# Nanobody substitutions against a bacterial carrier domain, round by round

The target is the carrier domain-containing protein from Drancourtella sp. An12.

Target sequence: MVFMTVQEAKEDIIQSIIKITETEAEVTENTEVVHGLGLASMEVFMLLGELEDIYGIDLSPKMVEHVKTVGELCNIIIDRLRG

Starting nanobody, numbered sequentially along the chain: QVQLVESGGGLVQAGGSLRLSCAASGRTSSIKATGWFRQAQGKEREFVATIMKTSGRTYYTNSVKGRFTISRDDATNTVYLQMNSLKPEDTAIYYCAAQVKFVIGVVSSVSDYDYWGQGTQVTVSS

The predicted pose of the binder on its target:
């Protein structure tokens, strides 16, 4: 039995964020979504939409309203994937 | 809505090498992972390797680690399985398979792969 860990899933999501935003900044779980990625308000909505498509999940504005860091965003996505 | 076509199978002597190709067409943007399974005569289909679409992270069954390498070419929507140091035990029909749902946890389960190719025969002689 071959297994993907939760940490490996977080790394997949971080790679998705890097590809979507095209950032050259280092991205870790502690990176702030808006300021650390250099995103304007519209770009945040586009990022969330792209993540919804990649992972096949719904990310409502209320669900992410208080998200500050990449790690928090990853945790929400993983929770939705695990159901 | 995803079609997978394998190629590159054949007959090879033990110790030899083969490279399998899996060309994807259709709604390829929906693919989250592409992998290889194999089925020897009289046995159940078993996991060989998979590669994640976004991260490129690879996973292998233990018996092929160090001998097989999975890779991808995103420009052609093609996934490869380079098989080196082949053994008679590697004789099987090799199937390409794709996940269109992102799955955390077990990546080796047949039931999590939504689309399958028709298979290509690999025969390794002594």
């Amino acid at each position: 039995m071959v297994f993907m860990t939760v940490q490996e899933a977080k790394e997949d999501i971080i790679q998705s964020i890097i590809k979507i935003t095209e950032t050259e900044a280092e991205v870790t779980e502690n990176t702030e979504v808006v300021h650390g990625l250099g995103l304007a308000s519209m770009e945040v909505f586009m990022l969330l939409g792209e993540l919804e498509d990649i992972y096949g999940i719904d990310l409502s504005p209320k669900m992410v309203e208080h998200v500050k860091t990449v790690g928090e965003l990853c945790n929400i996505i993983i929770d939705r994937l695990r159901g | 809505q995803v079609q997978l076509v394998e190629s590159g199978g054949g007959l090879v002597q033990a110790g030899g090498s083969l490279r399998l190709s899996c060309a994807a067409s259709g709604r390829t943007s929906s693919i989250k992972a592409t992998g290889w399974f194999r089925q020897a005569q009289g046995k159940e289909r078993e996991f060989v390797a998979t590669i994640m679409k976004t991260s490129g992270r690879t996973y292998y069954t233990n018996s092929v680690k160090g001998r097989f390498t999975i890779s991808r070419d995103d420009a052609t929507n093609t996934v490869y399985l380079q098989m080196n140091s082949l053994k008679p035990e590697d004789t099987a029909i090799y199937y390409c398979a794709a996940q269109v749902k992102f799955v955390i946890g077990v990546v080796s389960s047949v039931s999590d792969y939504d689309y399958w190719g028709q298979g290509t025969q690999v025969t390794v002689s002594s």

Every structure and every outcome below is computed rather than measured; nothing here has been tested at the bench.

## 1. Tyr59Asn + Gly105Pro

This round pairs Tyr59Asn in CDR2 with Gly105Pro in CDR3. Computed binding goes down sharply, and the starting design remains the baseline. There, Tyr59 packs against the target's Val2, Met4 and Glu8 and hydrogen-bonds to Glu8, while Gly105 shares a backbone-to-backbone hydrogen bond with the target's Met4. The model finds no reliable placement for the variant. Proline, which has no backbone NH, probably suits that backbone pairing poorly, but the two effects can't be separated.

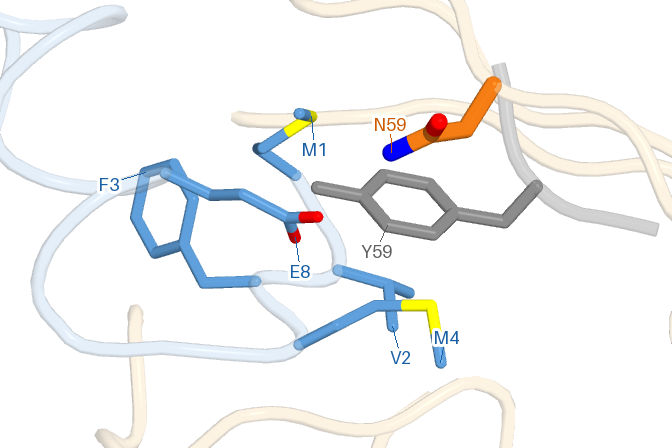
Close-up of Tyr59Asn, with the old side chain gray, the new one orange and the target's Met1, Val2, Phe3, Met4 and Glu8 blue. In every panel, a dashed line is a polar contact in that particular model; only those that persist from model to model count as bonds in the text.

## 2. Ser55Lys + Arg57His

Both substitutions, Ser55Lys and Arg57His, fall in CDR2. The pair is predicted to bind much more weakly, so the baseline stays put. Ser55 hydrogen-bonds to the target's Asp12, and Arg57 forms salt bridges with its Glu8 and Glu11. No trustworthy new contacts emerge from the model. Histidine is usually mostly neutral at physiological pH, so a weaker charge match with the two glutamates is a plausible factor. Lys55 may contribute too.

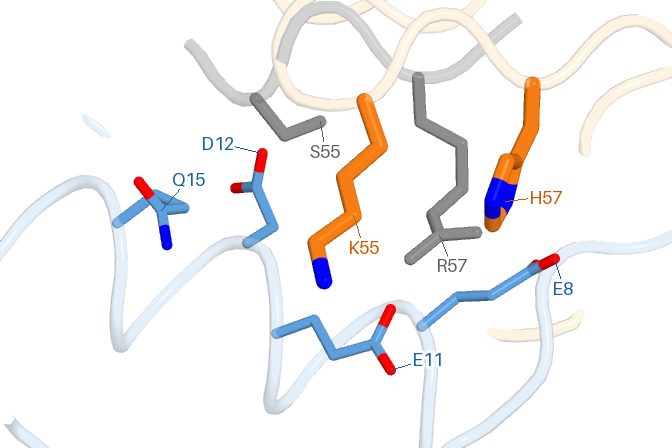
Close-up of Arg57His and Ser55Lys beside the target's Glu8, Glu11, Asp12 and Gln15.

## 3. Val103Trp + Val106Trp

Two CDR3 valines become tryptophan here: Val103Trp and Val106Trp. The modelled interface deteriorates badly, and the baseline is unchanged. Val103 makes only marginal contact with the target's Met4, whereas Val106 packs against Met1 and Phe3. With the variant's pose uncertain, its contacts can't be read. Adding two large aromatic rings to one loop may simply be too much bulk, though this round doesn't say which ring matters more.

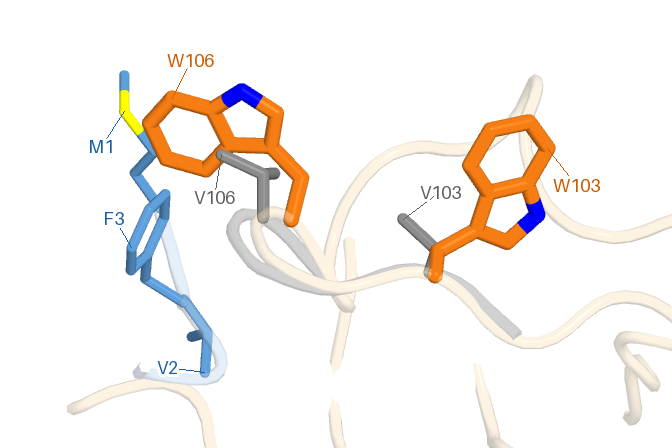
Close-up of Val106Trp and Val103Trp near the target's Met1, Val2 and Phe3.

## 4. Ser108Ile

Ser108Ile, near the end of CDR3, is predicted to bind far worse, and the baseline holds. The serine side chain hydrogen-bonds to the backbone of the target's Val2 and also packs against that residue. Isoleucine can't form a side-chain hydrogen bond, and it is larger. Losing the polar link is the likely problem, even with a hydrophobic residue next door, but the variant has no dependable pose to confirm it.

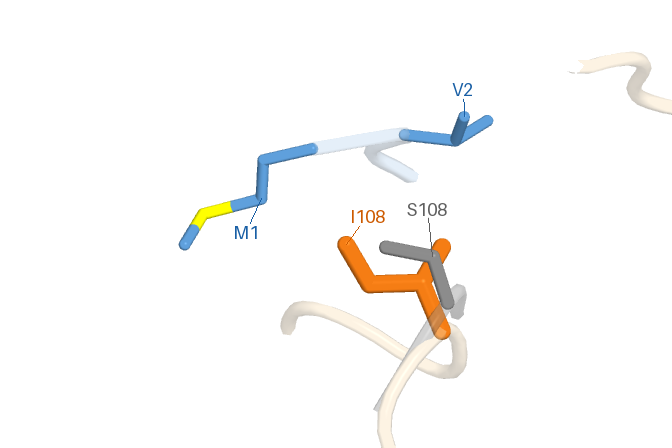
Close-up of Ser108Ile, laid onto the earlier design's pose, with the target's Met1 and Val2.

## 5. Ile104Leu

Ile104Leu is a like-for-like swap in CDR3, changing the side chain's shape but not its size. Computed binding goes up, and Leu104 joins the baseline. The old isoleucine packs against the target's Ala9, Ile78 and Leu81; the new leucine is listed against Arg82 instead. That is a shorter list of contacts, so the contacts alone don't account for the gain.

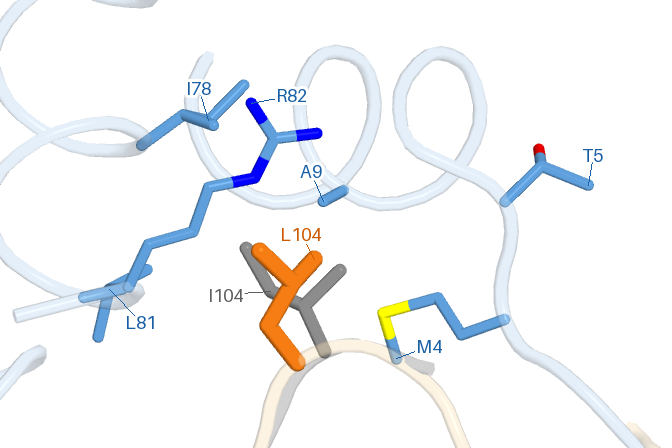
Close-up of Ile104Leu with the target's Met4, Thr5, Ala9, Ile78, Leu81 and Arg82.

## 6. Val106Trp

Val106Trp now appears without a partner, on the Leu104 baseline. It is predicted to bind more weakly, by a clear but not drastic margin, and is not kept. Trp106 still packs against the target's Met1 and Phe3 and adds Val2, while the binder's Ser108 picks up Met1. Against that, the binder's Tyr59 loses its contact with Phe3. The bulky ring may disturb its neighbors, since extra contact at position 106 doesn't pay off.

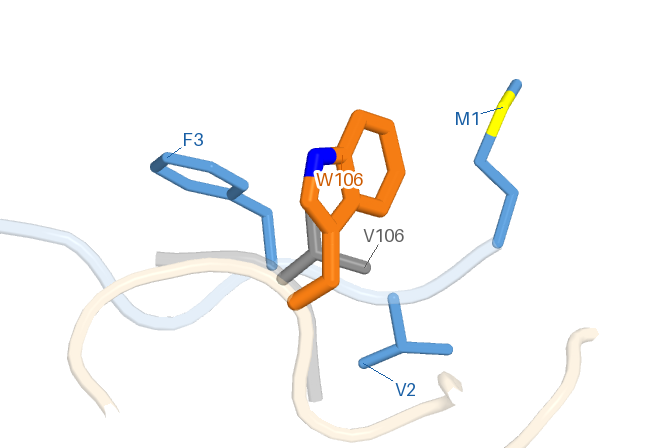
Close-up of Val106Trp with the target's Met1, Val2 and Phe3.

## 7. Leu104Gly + Val107Thr

Leu104Gly and Val107Thr both alter CDR3. The modelled interface deteriorates severely, leaving the baseline as it was. Leu104 packs against the target's Arg82; Val107 packs against Val2 and Met4 and pairs backbone to backbone with Val2. The variant can't be placed with confidence. Both changes remove hydrophobic character, which is a reasonable suspect, but the pair doesn't reveal each one's share.

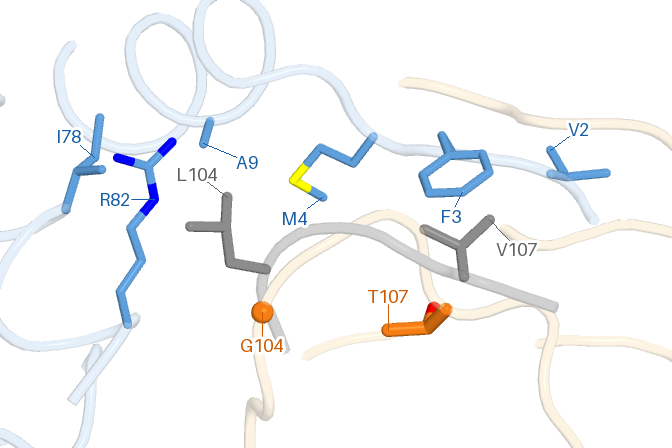
Close-up of Leu104Gly and Val107Thr, laid onto the earlier design's pose, with the target's Val2, Phe3, Met4, Ala9, Ile78 and Arg82.

## 8. Tyr59Met + Val106Thr

Here Tyr59Met in CDR2 meets Val106Thr in CDR3. The combination is predicted to bind far more weakly, and the baseline stands. Tyr59 now packs against the target's Val2, Phe3, Met4 and Glu8 and hydrogen-bonds to Glu8; Val106 covers Met1 and Phe3. Methionine keeps some greasy bulk but lacks tyrosine's hydroxyl, so losing the link to Glu8 may hurt. Thr106 could share the blame, and the model offers no firm pose to settle it.

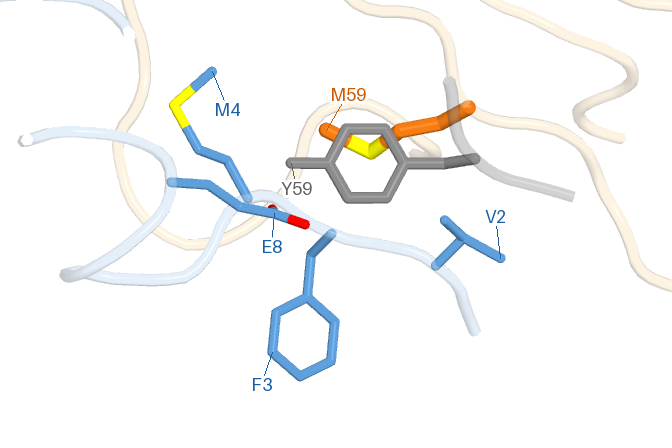
Close-up of Tyr59Met with the target's Val2, Phe3, Met4 and Glu8.

## 9. Phe102Lys + Val107Phe

Phe102Lys and Val107Phe are both CDR3 substitutions. Computed binding drops steeply, so neither is adopted. Phe102 packs against the target's Met4, Asp12, Tyr55 and Leu81, while Val107 sits against Val2 and Met4. The resulting pose is too uncertain to interpret. Putting a charged lysine where an aromatic ring meets mostly hydrophobic neighbors is a likely cost, but Phe107 changes at the same time.

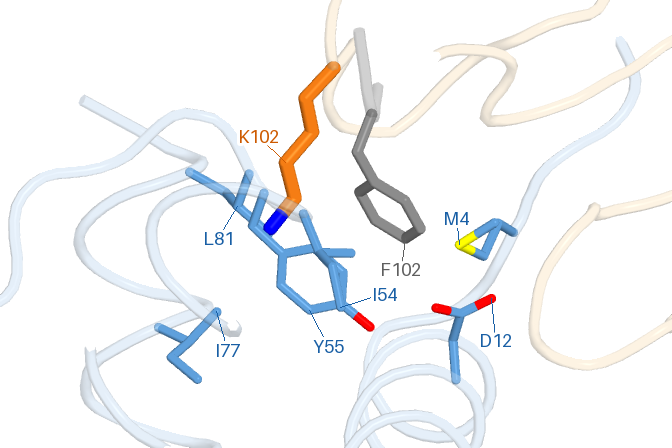
Close-up of Phe102Lys, laid onto the earlier design's pose, with the target's Met4, Asp12, Ile54, Tyr55, Ile77 and Leu81.

## 10. Gly105Ala

Gly105Ala adds a single methyl group in CDR3. Even so, it is predicted to bind far worse, and the baseline keeps its glycine. Gly105 pairs backbone to backbone with the target's Met4, and the model no longer gives a reliable arrangement once alanine is there. The simplest inference is that this spot has little room for any side chain.

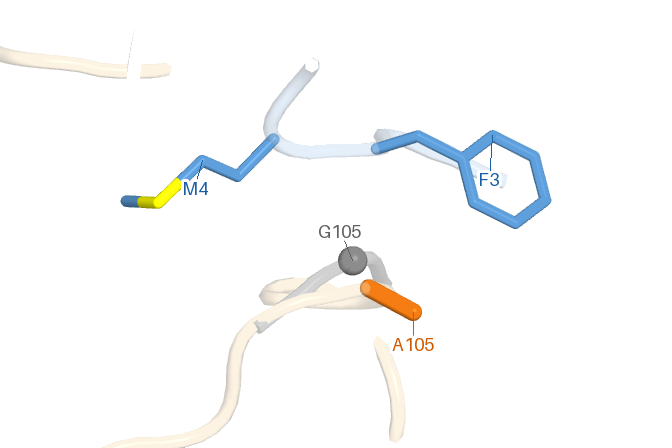
Close-up of Gly105Ala with the target's Phe3 and Met4.

## 11. Ser55Gly + Tyr59Gly

Ser55Gly and Tyr59Gly strip two side chains from CDR2. The modelled interface deteriorates greatly, and the baseline carries on. Ser55 supplies a hydrogen bond to the target's Asp12; Tyr59 supplies one to Glu8 and packing against Val2, Phe3, Met4 and Glu8. Glycine can provide none of these side-chain contacts, which probably explains much of the loss. How it divides between the two positions remains open.

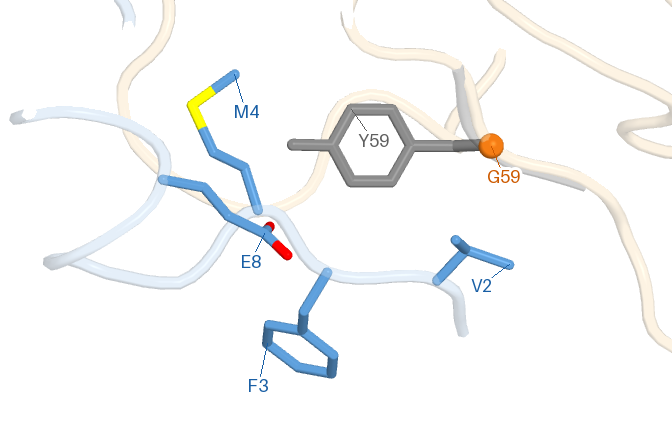
Close-up of Tyr59Gly, laid onto the earlier design's pose, with the target's Val2, Phe3, Met4 and Glu8.

## 12. Gly105Leu

Gly105Leu places a large aliphatic side chain at the CDR3 glycine. It is predicted to bind much more weakly and is set aside. The contact at stake is again the backbone pairing with the target's Met4, and again no dependable pose results. Leucine's greasy character might seem suited to Met4, but its size is the likelier issue, in keeping with the alanine result.

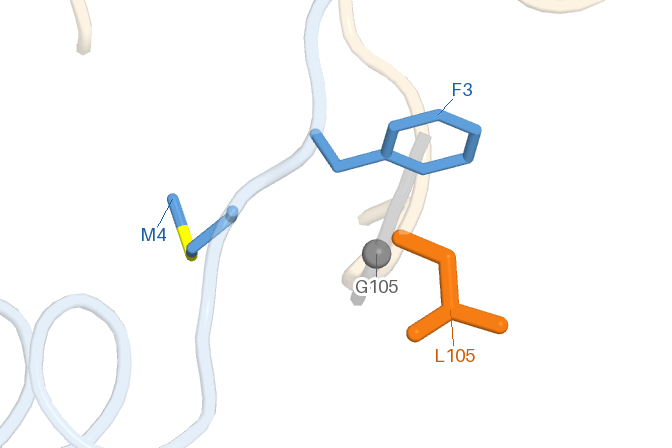
Close-up of Gly105Leu with the target's Phe3 and Met4.

## 13. Phe102Lys

Phe102Lys is now made by itself. Computed binding still falls dramatically, so the baseline retains Phe102. This shows that the lysine is damaging without any change at position 107. The aromatic ring packs against the target's Met4, Asp12, Tyr55 and Leu81. A positive charge could in principle appeal to Asp12, but it apparently can't make up for the lost aromatic packing.

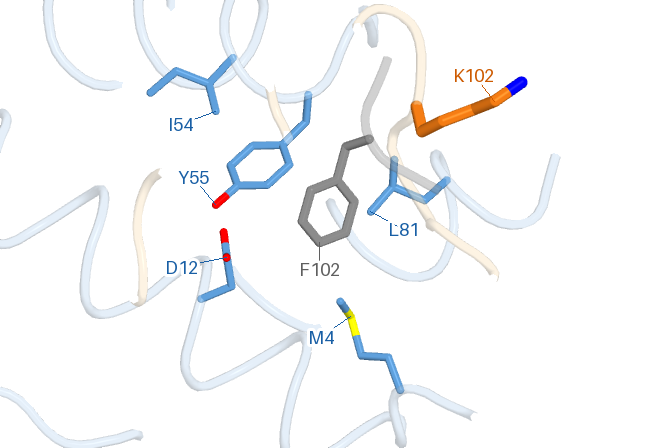
Close-up of Phe102Lys, laid onto the earlier design's pose, with the target's Met4, Asp12, Ile54, Tyr55 and Leu81.

## 14. Lys32Glu

Lys32Glu reverses the charge of a CDR1 side chain. It is predicted to bind far worse, and the baseline is retained. The lysine side chain hydrogen-bonds to the backbone of the target's Ile54, right beside the acidic Asp53. A negative charge in that neighborhood is probably unwelcome, although the variant's uncertain placement leaves the new contacts unknown.

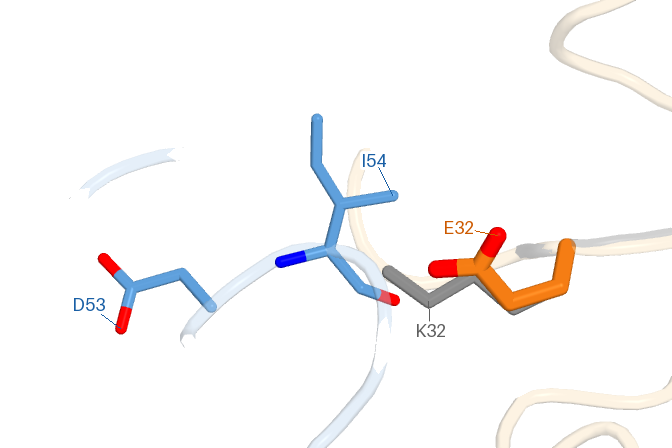
Close-up of Lys32Glu, laid onto the earlier design's pose, with the target's Asp53 and Ile54.

## 15. Lys32Trp

Lys32Trp puts a large aromatic at the same CDR1 position. It is predicted to bind worse, though without the collapse seen for glutamate, and the baseline keeps Lys32. Trp32 packs against the target's Asp12, Ile54 and Tyr55 but gives up the hydrogen bond to the Ile54 backbone. Elsewhere, the binder's Tyr59 loses Phe3 and its Phe102 loses Asp12. The added packing seemingly doesn't repay those losses.

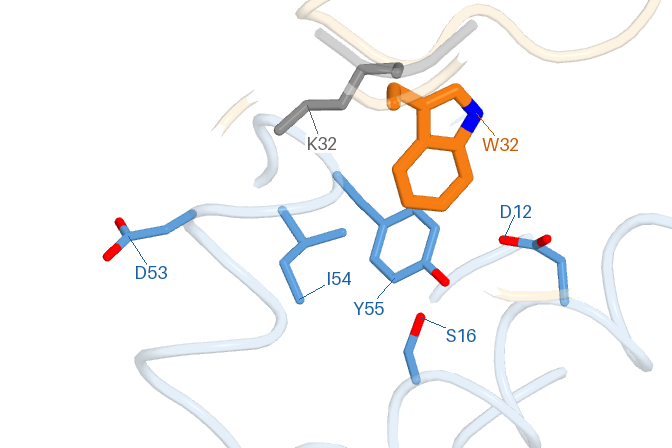
Close-up of Lys32Trp with the target's Asp12, Ser16, Asp53, Ile54 and Tyr55.

## 16. Ser55Lys + Phe102Tyr

Ser55Lys in CDR2 returns, this time with Phe102Tyr in CDR3. The modelled interface deteriorates heavily, and the baseline doesn't move. Ser55 hydrogen-bonds to the target's Asp12, which Phe102 also touches along with Met4, Tyr55 and Leu81. Tyrosine keeps the aromatic ring but adds a polar hydroxyl, while lysine is much longer than serine. Either change could be responsible, and there is no firm pose to choose between them.

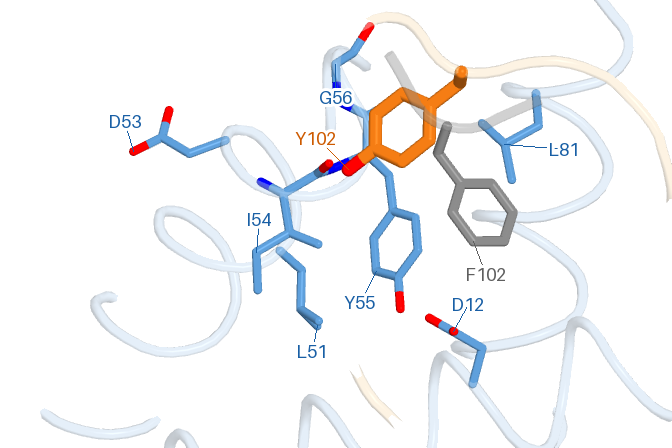
Close-up of Phe102Tyr, laid onto the earlier design's pose, with the target's Asp12, Leu51, Asp53, Ile54, Tyr55, Gly56 and Leu81.

## 17. Gly105Ile

Gly105Ile tries a branched side chain at the CDR3 glycine. Computed binding goes down by a wide margin, and glycine stays in the baseline. As with alanine and leucine, the model loses its confident arrangement around the backbone pairing with the target's Met4. A lack of space for side-chain atoms fits all three results.

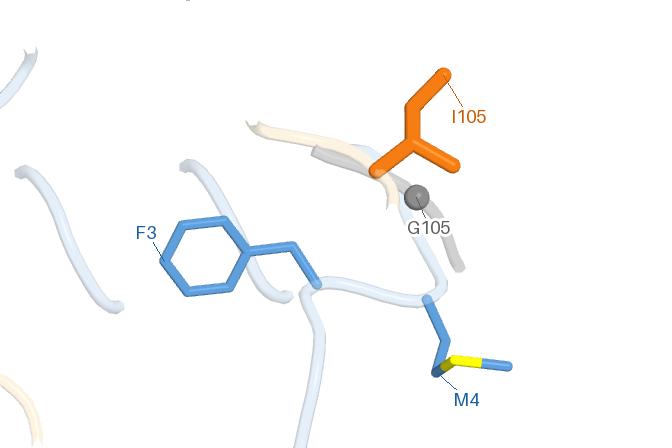
Close-up of Gly105Ile with the target's Phe3 and Met4.

## 18. Arg57Ala

Arg57Ala cuts a long, charged CDR2 side chain back to a methyl group. It is predicted to bind far more weakly, so Arg57 remains in the baseline. The arginine forms salt bridges with the target's Glu8 and Glu11 and packs against Glu8. Alanine carries no charge to offer those acids, the most likely reason for the loss. With only one change made, the result speaks directly to this position.

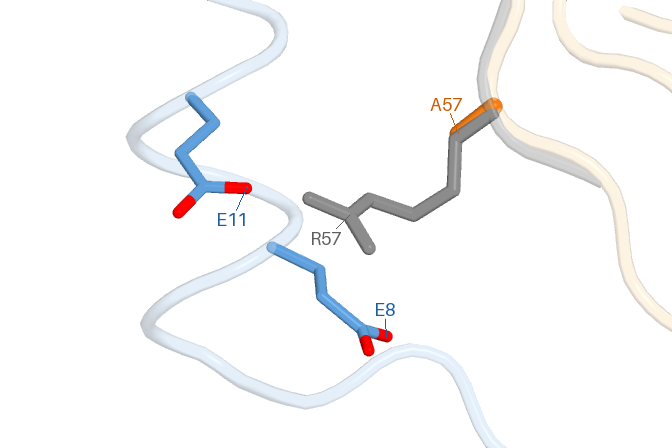
Close-up of Arg57Ala, laid onto the earlier design's pose, with the target's Glu8 and Glu11.

## 19. Thr54Ile + Val107Ile

Thr54Ile in CDR2 is combined with Val107Ile in CDR3. The pair is predicted to bind more tightly, and both enter the baseline. The binder's Ile54 keeps the target's Gln15 and Ser16 and adds packing against its Lys19 and Ile54, though the backbone hydrogen bond from position 54 to Lys19 is no longer seen. Ile107 keeps its backbone pairing and packing with Val2 but loses Met4. Larger aliphatic side chains may help, but the credit can't be assigned to either one.

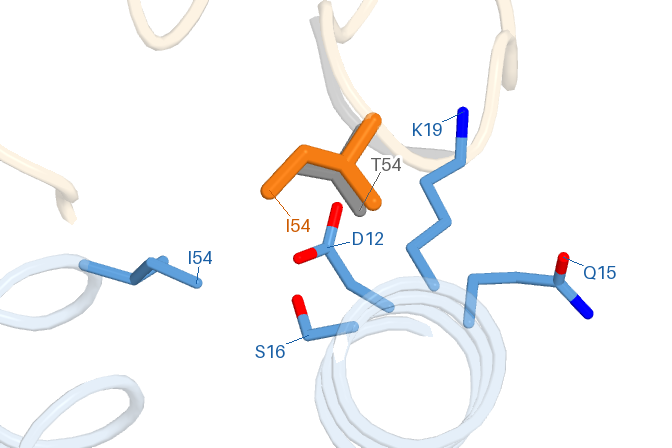
Close-up of Thr54Ile with the target's Asp12, Gln15, Ser16, Lys19 and Ile54.

## The final design

The overall best is the round 19 design, which carries Thr54Ile, Ile104Leu and Val107Ile. It is predicted to bind far better than the starting nanobody, with moderate confidence in its modelled interface.

Final sequence: QVQLVESGGGLVQAGGSLRLSCAASGRTSSIKATGWFRQAQGKEREFVATIMKISGRTYYTNSVKGRFTISRDDATNTVYLQMNSLKPEDTAIYYCAAQVKFVLGVISSVSDYDYWGQGTQVTVSS

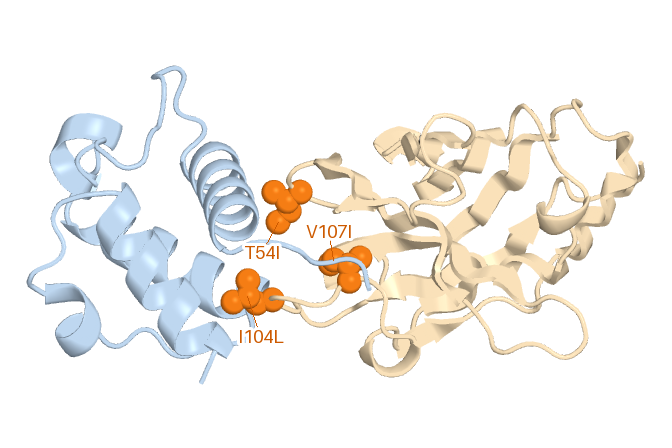
The whole final complex, with the target pale blue, the binder pale orange and the side chains that differ from the start shown as orange spheres.

## What this target wants from a binder

The predictions favor matching charge on the target's acidic helix. Arg57 faces Glu8 and Glu11, and removing it alone is very costly. Lys32 is also preferred in CDR1: tryptophan is worse there and glutamate much worse. A small polar residue at 55, beside Asp12, looks sensible, as does tyrosine at 59, which combines packing with a hydrogen bond to Glu8. Replacements at 55 and 59 were only ever tested alongside other changes, so those two lessons are tentative.

In CDR3, the predictions favor an aromatic, uncharged Phe102 against Met4, Tyr55 and Leu81. Lysine fails there on its own, while tyrosine was never tested alone. Gly105 should stay glycine, since alanine, leucine and isoleucine each cost a great deal. Ser108 should keep its small polar side chain next to Val2. Leucine is preferred over isoleucine at 104, and valine over tryptophan at 106. Isoleucine at 54 and 107 is favored as a pair, with the individual contributions unresolved.

The things to avoid are negative charge near Asp53, lysine in the Phe102 pocket, any side chain at 105, and the assumption that more contact means better binding: tryptophan at 32 or 106 gains contacts and is still predicted to bind worse.